# Side-chain changes in an antibody Fv against a Chromera velia gag domain protein

## Sequences and site

The target was a retrotransposon gag domain-containing protein from Chromera velia CCMP2878, possibly a single domain of it: MKYGNKTVQKYTDDFIEKTMQIEDITEANLLHDYLRGLPTDIRLAVKRWGVTGLEAVMTVADEEDQLIRGKRTNGDGHVA

The starting binder was an antibody Fv with heavy and light variable domains: VH: QVQLVQSGAEVKKPGSSVKVSCKASGYTFTPSMINWVRQAPGQGLEWMGRILLNYGVTDYNGKFKGRVTITADKSTSTAYMELSSLRSEDTAVYYCARTDEEIFVIVYWGQGTLVTVSS VL: DIVMTQTPLSLPVTPGEPASISCRSSKSLLDDDGDTYLYWYLQKPGQSPQLLIYQASNRASGVPDRFSGSGSGTDFTLKISRVEAEDVGVYYCAQGLDGKPTFGGGTKVEIK

This is the structural model for those sequences.
């Protein structure tokens, strides 16, 4: 599954939907597949931070995409 | 120059908690990743966990599950590691260590904090 | 956990002679981008660890060229072409592939 004209959030939702149907897949394989479908700049940002665990990776990927697109919620109070 | 200065040595009784501080200077505290690594006397290095300051994401070594809490205070450029329910085998030097953002490897280490757990 | 195995445990050396330390990982440290998550640290007596080598073969800033790293996959080597007195200490290999860093057991280098 590839990032195309969709947001990372939409990619993530599609990824979860399609992979929920797969029996006997490991989290390591899910994580590998998820990362390979991200845009390269987002994937490398996630890799650079060294984040592990599929949910944490999805969180960071979504926030990096929002940052690039200039989208932020009013509830995000953390600023570097 | 990047510096990480840790709080002083502590002597603790079994069952208590310890909170070690790590104050950063000579760089922007964020964005950064602060790791905690310990070394028991005469032993090797053991990673305990880390905090990614931009996102508030923490990750812990499952060996310490439920006993380690890593936090940070951006206003004072200080990271903290708290270890609860101390045991004698928790006697060690505790290091904070920062990942270099150009090569993405732990490079900058604090001076270490000796925590002695004894009856 | 990725297990990192170092040999030898202790390495007495004669100043001016070469030294070699081996590190083996229980899993390949090479990722799909061609990055190898293998690092070497030196902990001199009474000091914090210091980075020597990152990504198996790159010397960290300020590290003398007598230190070199090599290897791929699961087998890695740190070489010191001519050991000096200041090189004594405990050498650790480390990996960072799975987001949970693990360290080898260390190799104590000392002058004999």
């Amino acid at each position: 599954m590839k990032y195309g004209n969709k947001t990372v959030q939409k990619y993530t939702d599609d990824f979860i939907e399609k992979t929920m149907q797969i029996e006997d897949i490991t989290e390591a394989n899910l994580l590998h597949d998820y990362l390979r479908g991200l845009p390269t700049d987002i994937r490398l940002a996630v890799k650079r931070w060294g984040v592990t665990g599929l949910e944490a990776v999805m969180t960071v990927a979504d926030e990096e995409d929002q940052l690039i697109r200039g989208k932020r919620t009013n509830g995000d109070g953390h600023v570097a | 120059q990047v510096q990480l200065v840790q709080s002083g040595a502590e002597v603790k009784k079994p069952g208590s908690s310890v909170k070690v501080s790590c104050k950063a200077s000579g760089y922007t505290f964020t964005p950064s990743m602060i790791n905690w690594v310990r070394q028991a006397p005469g032993q090797g290095l053991e990673w305990m966990g880390r905090i990614l300051l931009n996102y508030g994401v923490t990750d812990y070594n499952g060996k310490f599950k439920g006993r380690v809490t890593i936090t940070a205070d951006k206003s004072t450029s200080t990271a903290y590691m708290e270890l609860s329910s101390l045991r004698s085998e928790d006697t060690a030097v505790y290091y904070c260590a920062r990942t270099d953002e150009e090569i993405f490897v732990i490079v900058y280490w604090g001076q270490g904090t000796l925590v002695t757990v004894s009856s | 956990d990725i297990v990192m195995t170092q040999t030898p445990l202790s390495l007495p050396v004669t100043p001016g002679e070469p030294a070699s330390i081996s590190c083996r990982s229980s899993k390949s440290l090479l990722d799909d981008d061609g990055d190898t998550y293998l690092y070497w640290y030196l902990q001199k007596p009474g000091q914090s660890p210091q980075l020597l080598i990152y990504q198996a073969s790159n010397r960290a800033s300020g590290v003398p060229d007598r230190f070199s790293g090599s290897g791929s996959g699961t087998d890695f080597t740190l070489k010191i072409s001519r050991v000096e007195a200041e090189d004594v200490g405990v050498y650790y290999c480390a990996q960072g592939l799975d987001g949970k860093p693990t360290f080898g057991g260390g190799t104590k280098v000392e002058i004999k």

The target site comprised helical residues R36, R43, L44, A45, K47, R48 and W49, a loop from G50 to T52, and helical residues A56, T59, V60, E63, E64 and L67. All structures and binding effects described here were computed, and none was measured.

Numbering is sequential along each chain. Binder residues are labelled heavy or light, and unlabelled residues belong to the target. The starting design could not be placed reliably on the target, and each variant was built on the best design so far.

## CDR-H1 and CDR-H2

With heavy P31M + V57I, predicted binding moved sharply upward from the start, and a defined complex emerged. Heavy M31 lay against W49, V60 and E63, and heavy I57 against A56 and T59. A flexible methionine and a longer branched side chain plausibly covered this partly nonpolar surface better than proline and valine, although their contributions were not separated. Both changes were carried forward.

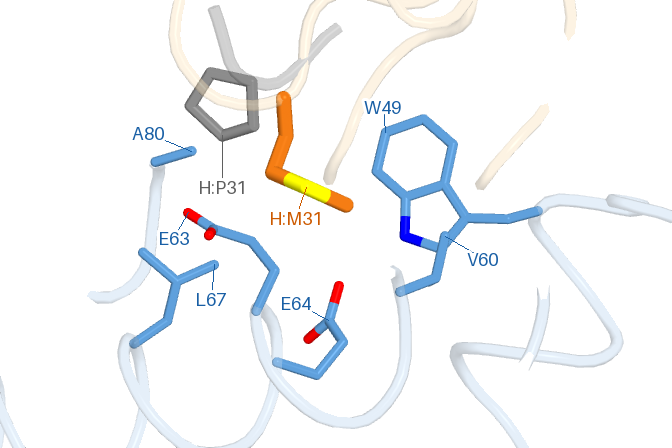
Heavy P31M near target W49, V60 and E63, with the old binder laid onto the new pose (old side chain gray, new orange, target residues blue). Only one of the repeated predictions is pictured each time, with dashes for its possible hydrogen bonds; some don't hold up in repeat predictions, and the text doesn't count them.

## The CDR3 loops and their neighbors

Light G99H was classified as strongly affinity-reducing in the prediction. The glycine, in CDR-L3, had only grazed G50. Histidine reached T52, but heavy F104 lost its contact with A45. A side chain here may have crowded the target loop and shifted the neighboring packing.

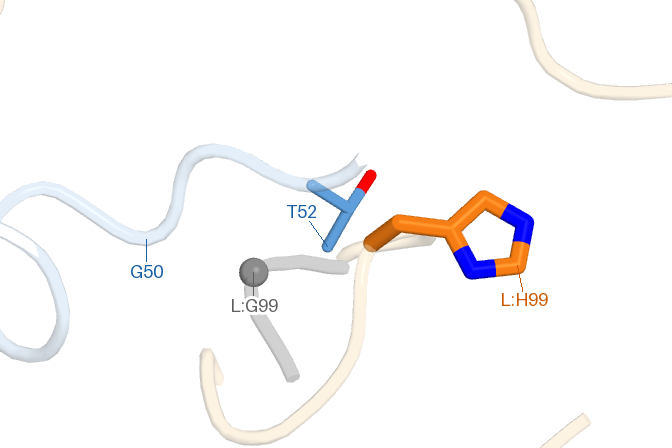
Light G99H beside target G50 and T52.

Against the best design so far, heavy T99Y + light D31Y lost heavily on predicted affinity, and no reliable complex remained. Heavy T99 had rested against W49, while light D31 had formed a salt bridge with K47. Tyrosine added bulk at the first position and removed the charge at the second, and either could have been responsible.

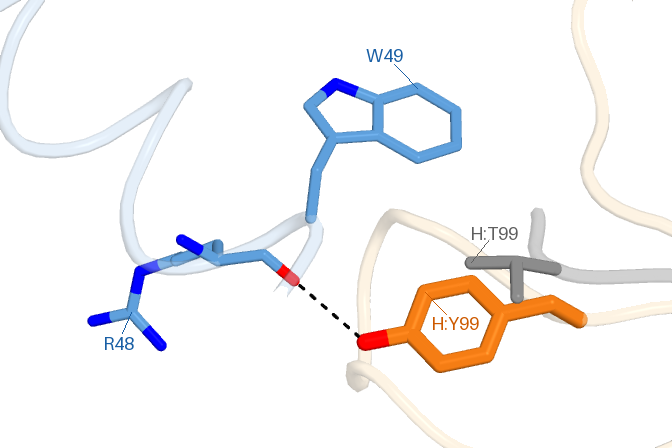
Heavy T99Y with target R48 and W49.

Carrying heavy L52F + F104L, the binder was predicted to interact far more weakly and had no settled orientation. Heavy L52 had brushed V60, and heavy F104 had lain across A45, R48 and W49. The pair introduced a ring at a marginal contact and removed one from a broad contact, so crowding and lost packing were both possible causes.

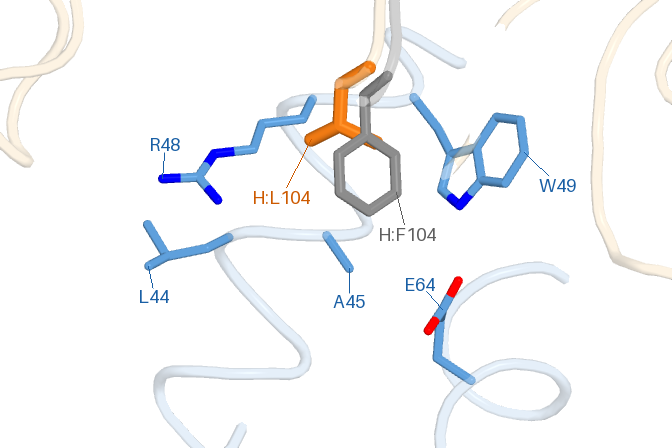
Heavy F104L laid onto the earlier design's pose, near target A45, R48 and W49.

## CDR-L1 and the surrounding loops

After light D31T + Y37L, modelled binding fell steeply and the binder could no longer be positioned with confidence. Threonine could not reproduce the salt bridge from light D31 to K47. Light Y37 had made only glancing contact with K47 and R48, which made the lost charge the more obvious, though unproven, explanation.

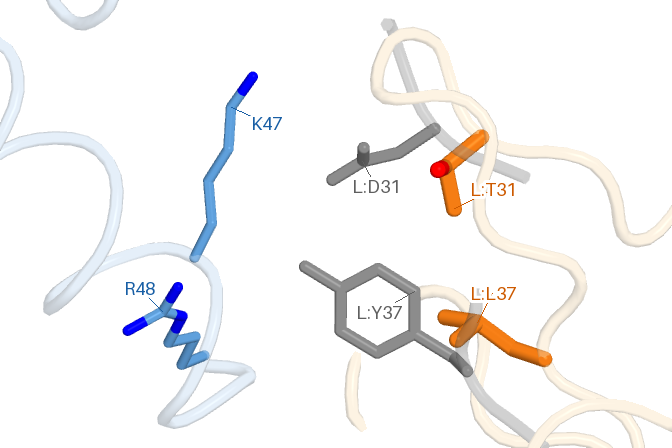
Light D31T + Y37L near target K47 and R48.

The prediction classed heavy R50I + Y55K as strongly affinity-reducing, with no dependable pose. Heavy R50 had hydrogen-bonded to the backbone of G50. Heavy Y55 had covered T59 and E63 and hydrogen-bonded to the latter. Lysine might in principle have paired with E63, but it lacked the ring's flat surface, and isoleucine offered no side-chain hydrogen bond.

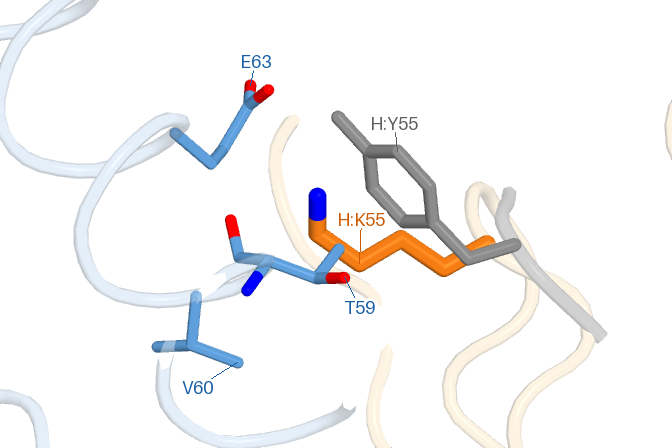
Heavy Y55K laid onto the earlier design's pose, near target T59, V60 and E63.

Light Y37Q + G99T lost to the best design so far by a wide predicted margin, leaving the complex undefined. The original residues had made only faint contacts, light Y37 with K47 and R48 and light G99 with G50. Those contacts explained little, but the result was consistent with a need for glycine's small size or backbone freedom.

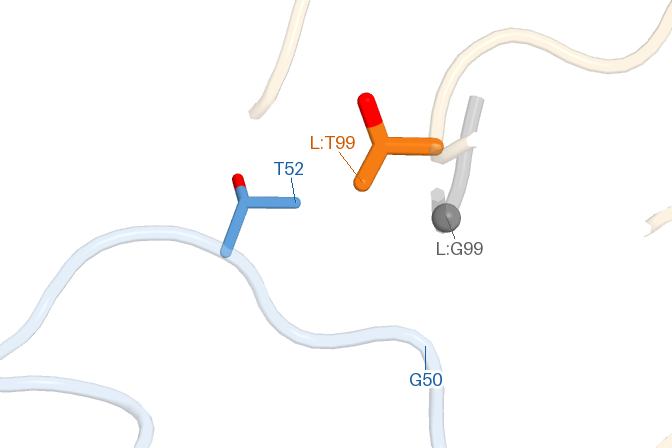
Light G99T beside target G50 and T52.

With light D31R alone, the computed interaction was far weaker, and no credible pose was found. The change replaced the acidic partner of K47 with a longer, positively charged residue facing a basic patch. This isolated light D31 as an important position, most likely because of its charge.

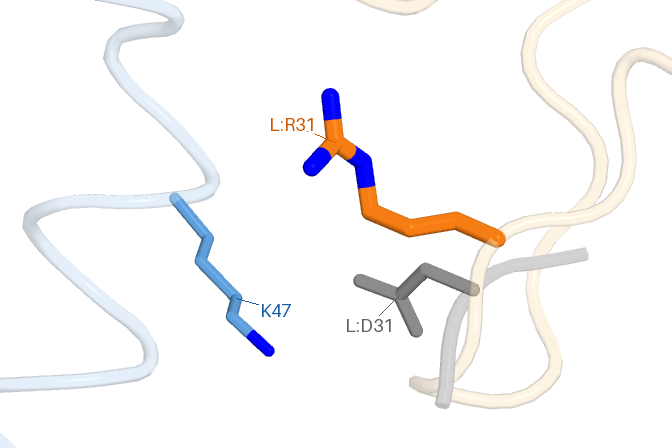
Light D31R beside target K47.

Heavy E102F + light D31W moved predicted binding far downward, and the binder's placement became uncertain. Heavy E102 had had no consistent target contact, whereas tryptophan removed the light D31 salt bridge with K47. Every variant that replaced this aspartate, whether with an aromatic, a small polar or a basic residue, had lost its pose.

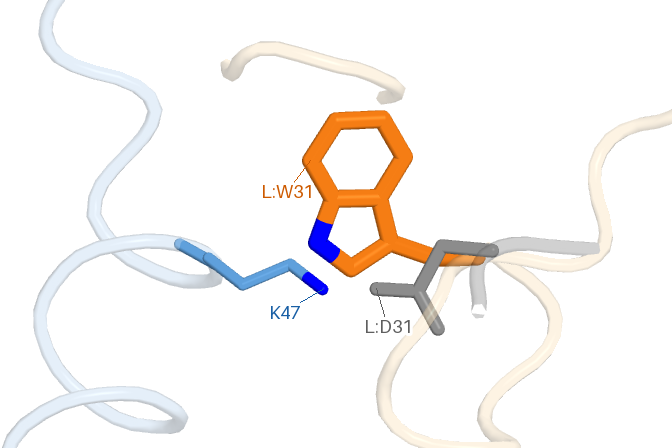
Light D31W laid onto the earlier design's pose, beside target K47.

Heavy F104A + light D33N fell into the strongly affinity-reducing class in the model, and no trustworthy complex formed. Alanine removed the ring that had covered A45, R48 and W49. Light D33 had touched L44 and formed salt bridges with R43 and K47, and asparagine preserved its shape but not its charge. Either loss could have mattered.

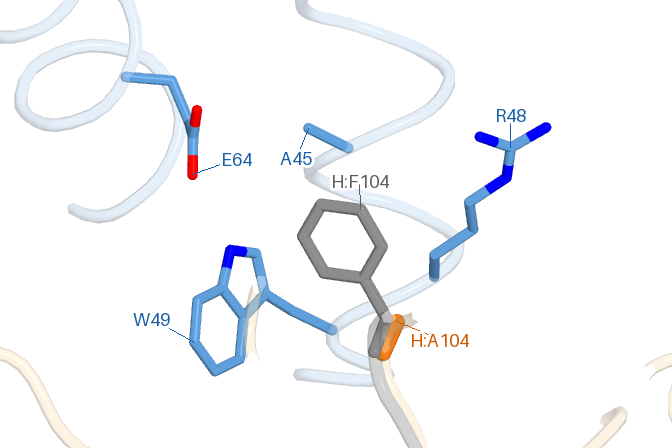
Heavy F104A laid onto the earlier design's pose, near target A45, R48 and W49.

## CDR-H1, CDR-H3 and CDR-L1

Heavy M33H + E102F lost on predicted affinity, although a pose was retained. Histidine lay against W49 as methionine had, and the previously unengaged heavy position 102 now skimmed K71. Heavy M31 exchanged W49 and E63 for L67, and heavy I57 left T59. Heavy R50 gained a hydrogen bond to the W49 backbone, and light D31 added packing against K47. The interface appeared to have shifted, with the new contacts failing to compensate.

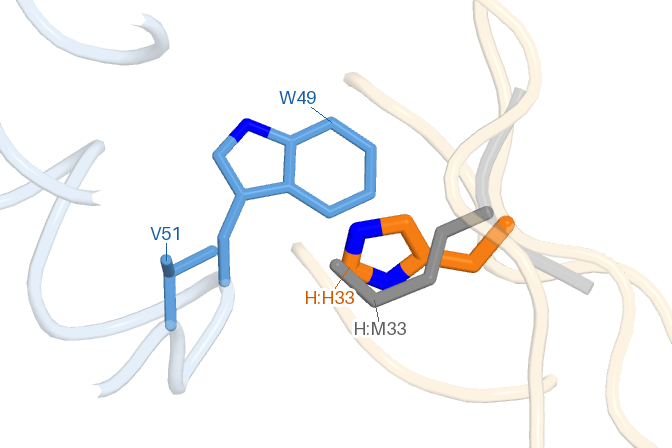
Heavy M33H near target W49 and V51.

Carrying heavy T99S + light D35R, the binder was expected to bind far more weakly and could not be placed reliably. Serine lacked the methyl group of heavy T99, which had contacted W49. Arginine put a positive charge where light D35 had formed a salt bridge with R48. Repulsion was a plausible cause, but the changes were not separated.

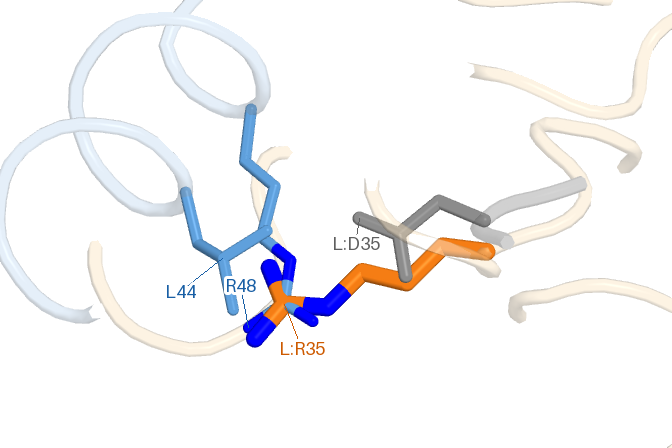
Light D35R laid onto the earlier design's pose, near target L44 and R48.

With heavy S32L, binding moved upward in the model. Neither serine nor leucine made persistent contact with the target, so the contacts did not explain the gain. Leucine may have supported CDR-H1 between heavy M31 and heavy M33, both of which touched W49. The change was carried forward.

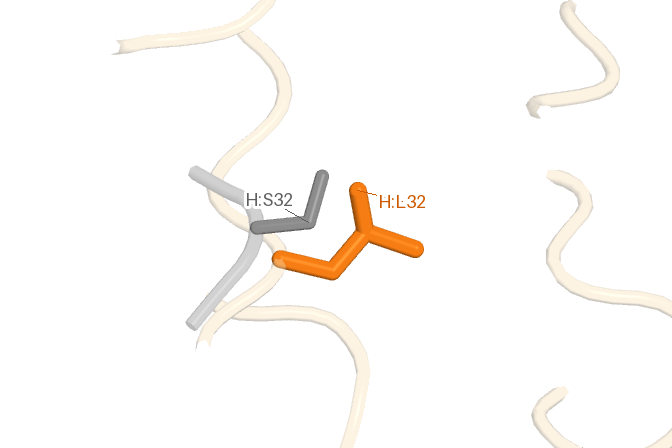
Heavy S32L, with no target residue close enough to be drawn.

## CDR-H2 and the CDR3 loops

Heavy L52I + light G99L was predicted to be strongly affinity-reducing, and the pose became unresolved. Heavy L52 had only lightly contacted V60, as light G99 had G50. The isoleucine could not be judged separately. However, histidine, threonine and leucine at light position 99 had all accompanied large losses, suggesting little tolerance for a side chain there.

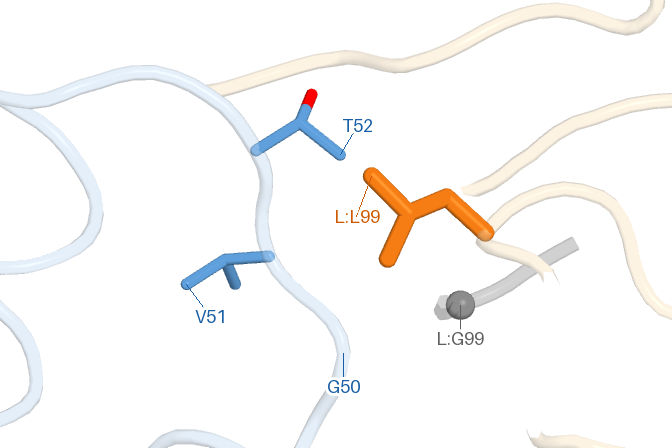
Light G99L laid onto the earlier design's pose, near target G50, V51 and T52.

Heavy R50M + F104M roughly tied with the best design so far on predicted affinity and was not adopted. Heavy M50 gave up the hydrogen bond to G50 and just reached V51, while heavy M104 preserved the contacts with A45, R48 and W49. Heavy I57 gained contact with E55, and light Y37 settled against K47. Neither the arginine's hydrogen bond nor the aromatic ring was therefore indispensable in this combination.

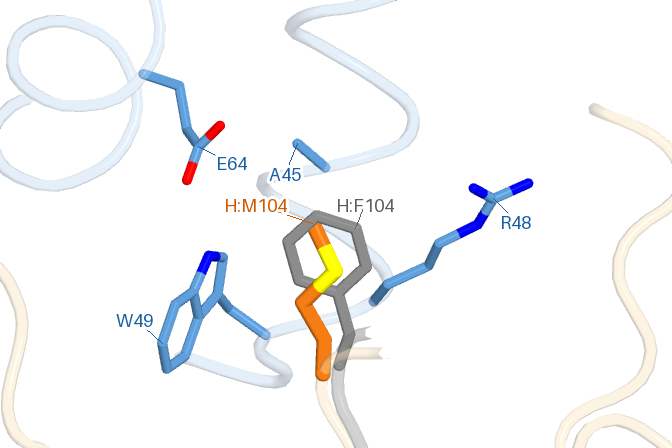
Heavy F104M near target A45, R48 and W49.

With heavy L53I + Y55F, the predicted interaction was stronger than that of the best design so far. Heavy position 53 had no regular target contact before or after. Phenylalanine still covered T59 and E63 but lost the hydrogen bond to E63, and heavy D59 gained contact with T52. The ring thus seemed more useful than the hydroxyl, although the gain could not be assigned to either change. Both were carried forward.

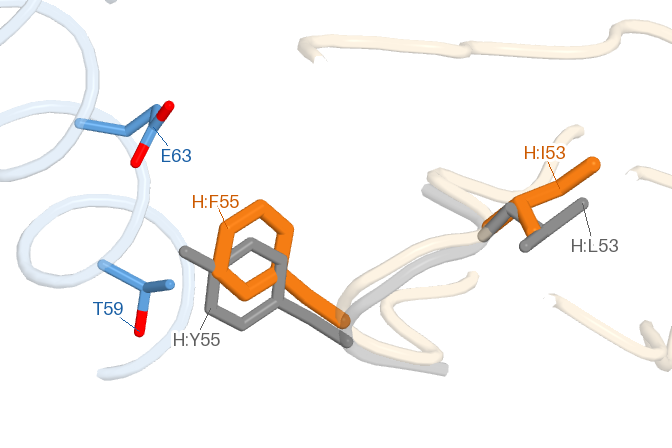
Heavy L53I + Y55F near target T59 and E63.

After light K100Q + P101I, modelled binding moved neither clearly up nor down. Neither CDR-L3 position engaged the target steadily in either form, which may explain the tolerance. Elsewhere, heavy I57 gained contact with V51 and heavy D59 lost its packing against T52. The changes were not kept.

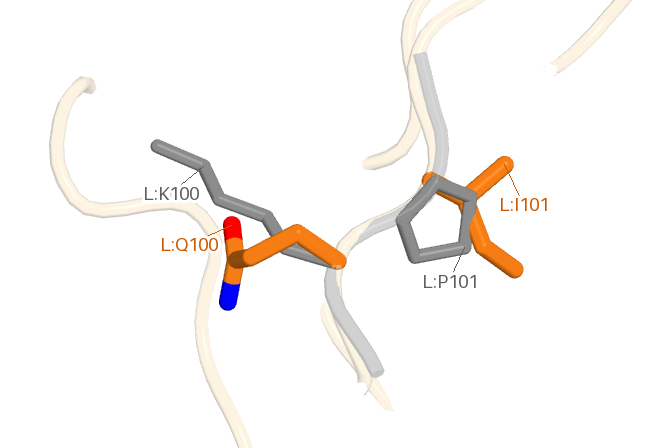
Light K100Q + P101I, with no target residue close enough to be drawn.

Heavy F104Y + light D35E was computed to be strongly affinity-reducing. Tyrosine retained the contacts with A45, R48 and W49, but glutamate only brushed R48, where aspartate had formed a salt bridge. Light D33 also lost its packing and salt bridge with R43, and heavy D59 its packing against T52. The longer acid may have disturbed CDR-L1 despite conserving charge, though an effect of the tyrosine hydroxyl could not be excluded.

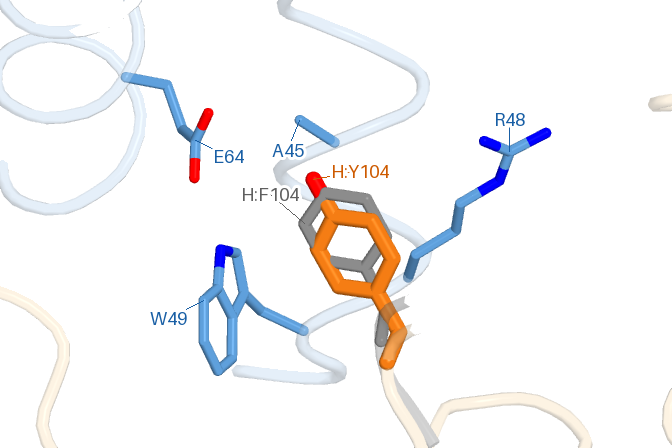
Heavy F104Y near target A45, R48 and W49.

## The resulting design

The best design overall carried heavy P31M + S32L + L53I + Y55F + V57I, with the light chain unchanged: VH: QVQLVQSGAEVKKPGSSVKVSCKASGYTFTMLMINWVRQAPGQGLEWMGRILINFGITDYNGKFKGRVTITADKSTSTAYMELSSLRSEDTAVYYCARTDEEIFVIVYWGQGTLVTVSS VL: DIVMTQTPLSLPVTPGEPASISCRSSKSLLDDDGDTYLYWYLQKPGQSPQLLIYQASNRASGVPDRFSGSGSGTDFTLKISRVEAEDVGVYYCAQGLDGKPTFGGGTKVEIK

It was predicted to bind far better than the start, with a confidently modelled interface.

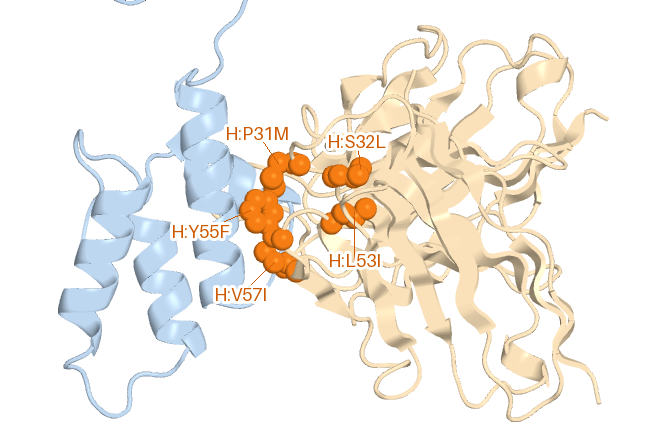
The whole final complex, with the target pale blue, the binder pale orange and side chains that differ from the start as orange spheres.

## What this target wants from a binder

The predictions favored aspartates in CDR-L1 opposite the target's basic patch. Light D31 paired with K47, light D32 with R36 and K47, light D33 with R43 and K47, and light D35 with R48. The evidence was most direct for light D31, while light D32 was never varied.

They also favored largely nonpolar coverage of W49, which was surrounded by heavy M31, M33, T99, E101 and F104. Methionine at heavy position 104 was tolerated alongside heavy R50M, whereas leucine, alanine and tyrosine appeared only in losing pairs. On the helix bearing A56, T59, V60 and E63, the preferred set was heavy M31, F55 and I57, with heavy L32 and I53 possibly providing indirect support. Heavy R50 and D59 hydrogen-bonded to the target loop at G50 and T52, though the former bond appeared replaceable.

The predictions argued against adding a side chain at light G99 or placing positive charge opposite K47 and R48. Less conclusively, they also disfavored neutralizing or lengthening the CDR-L1 aspartates and replacing heavy L52 or T99.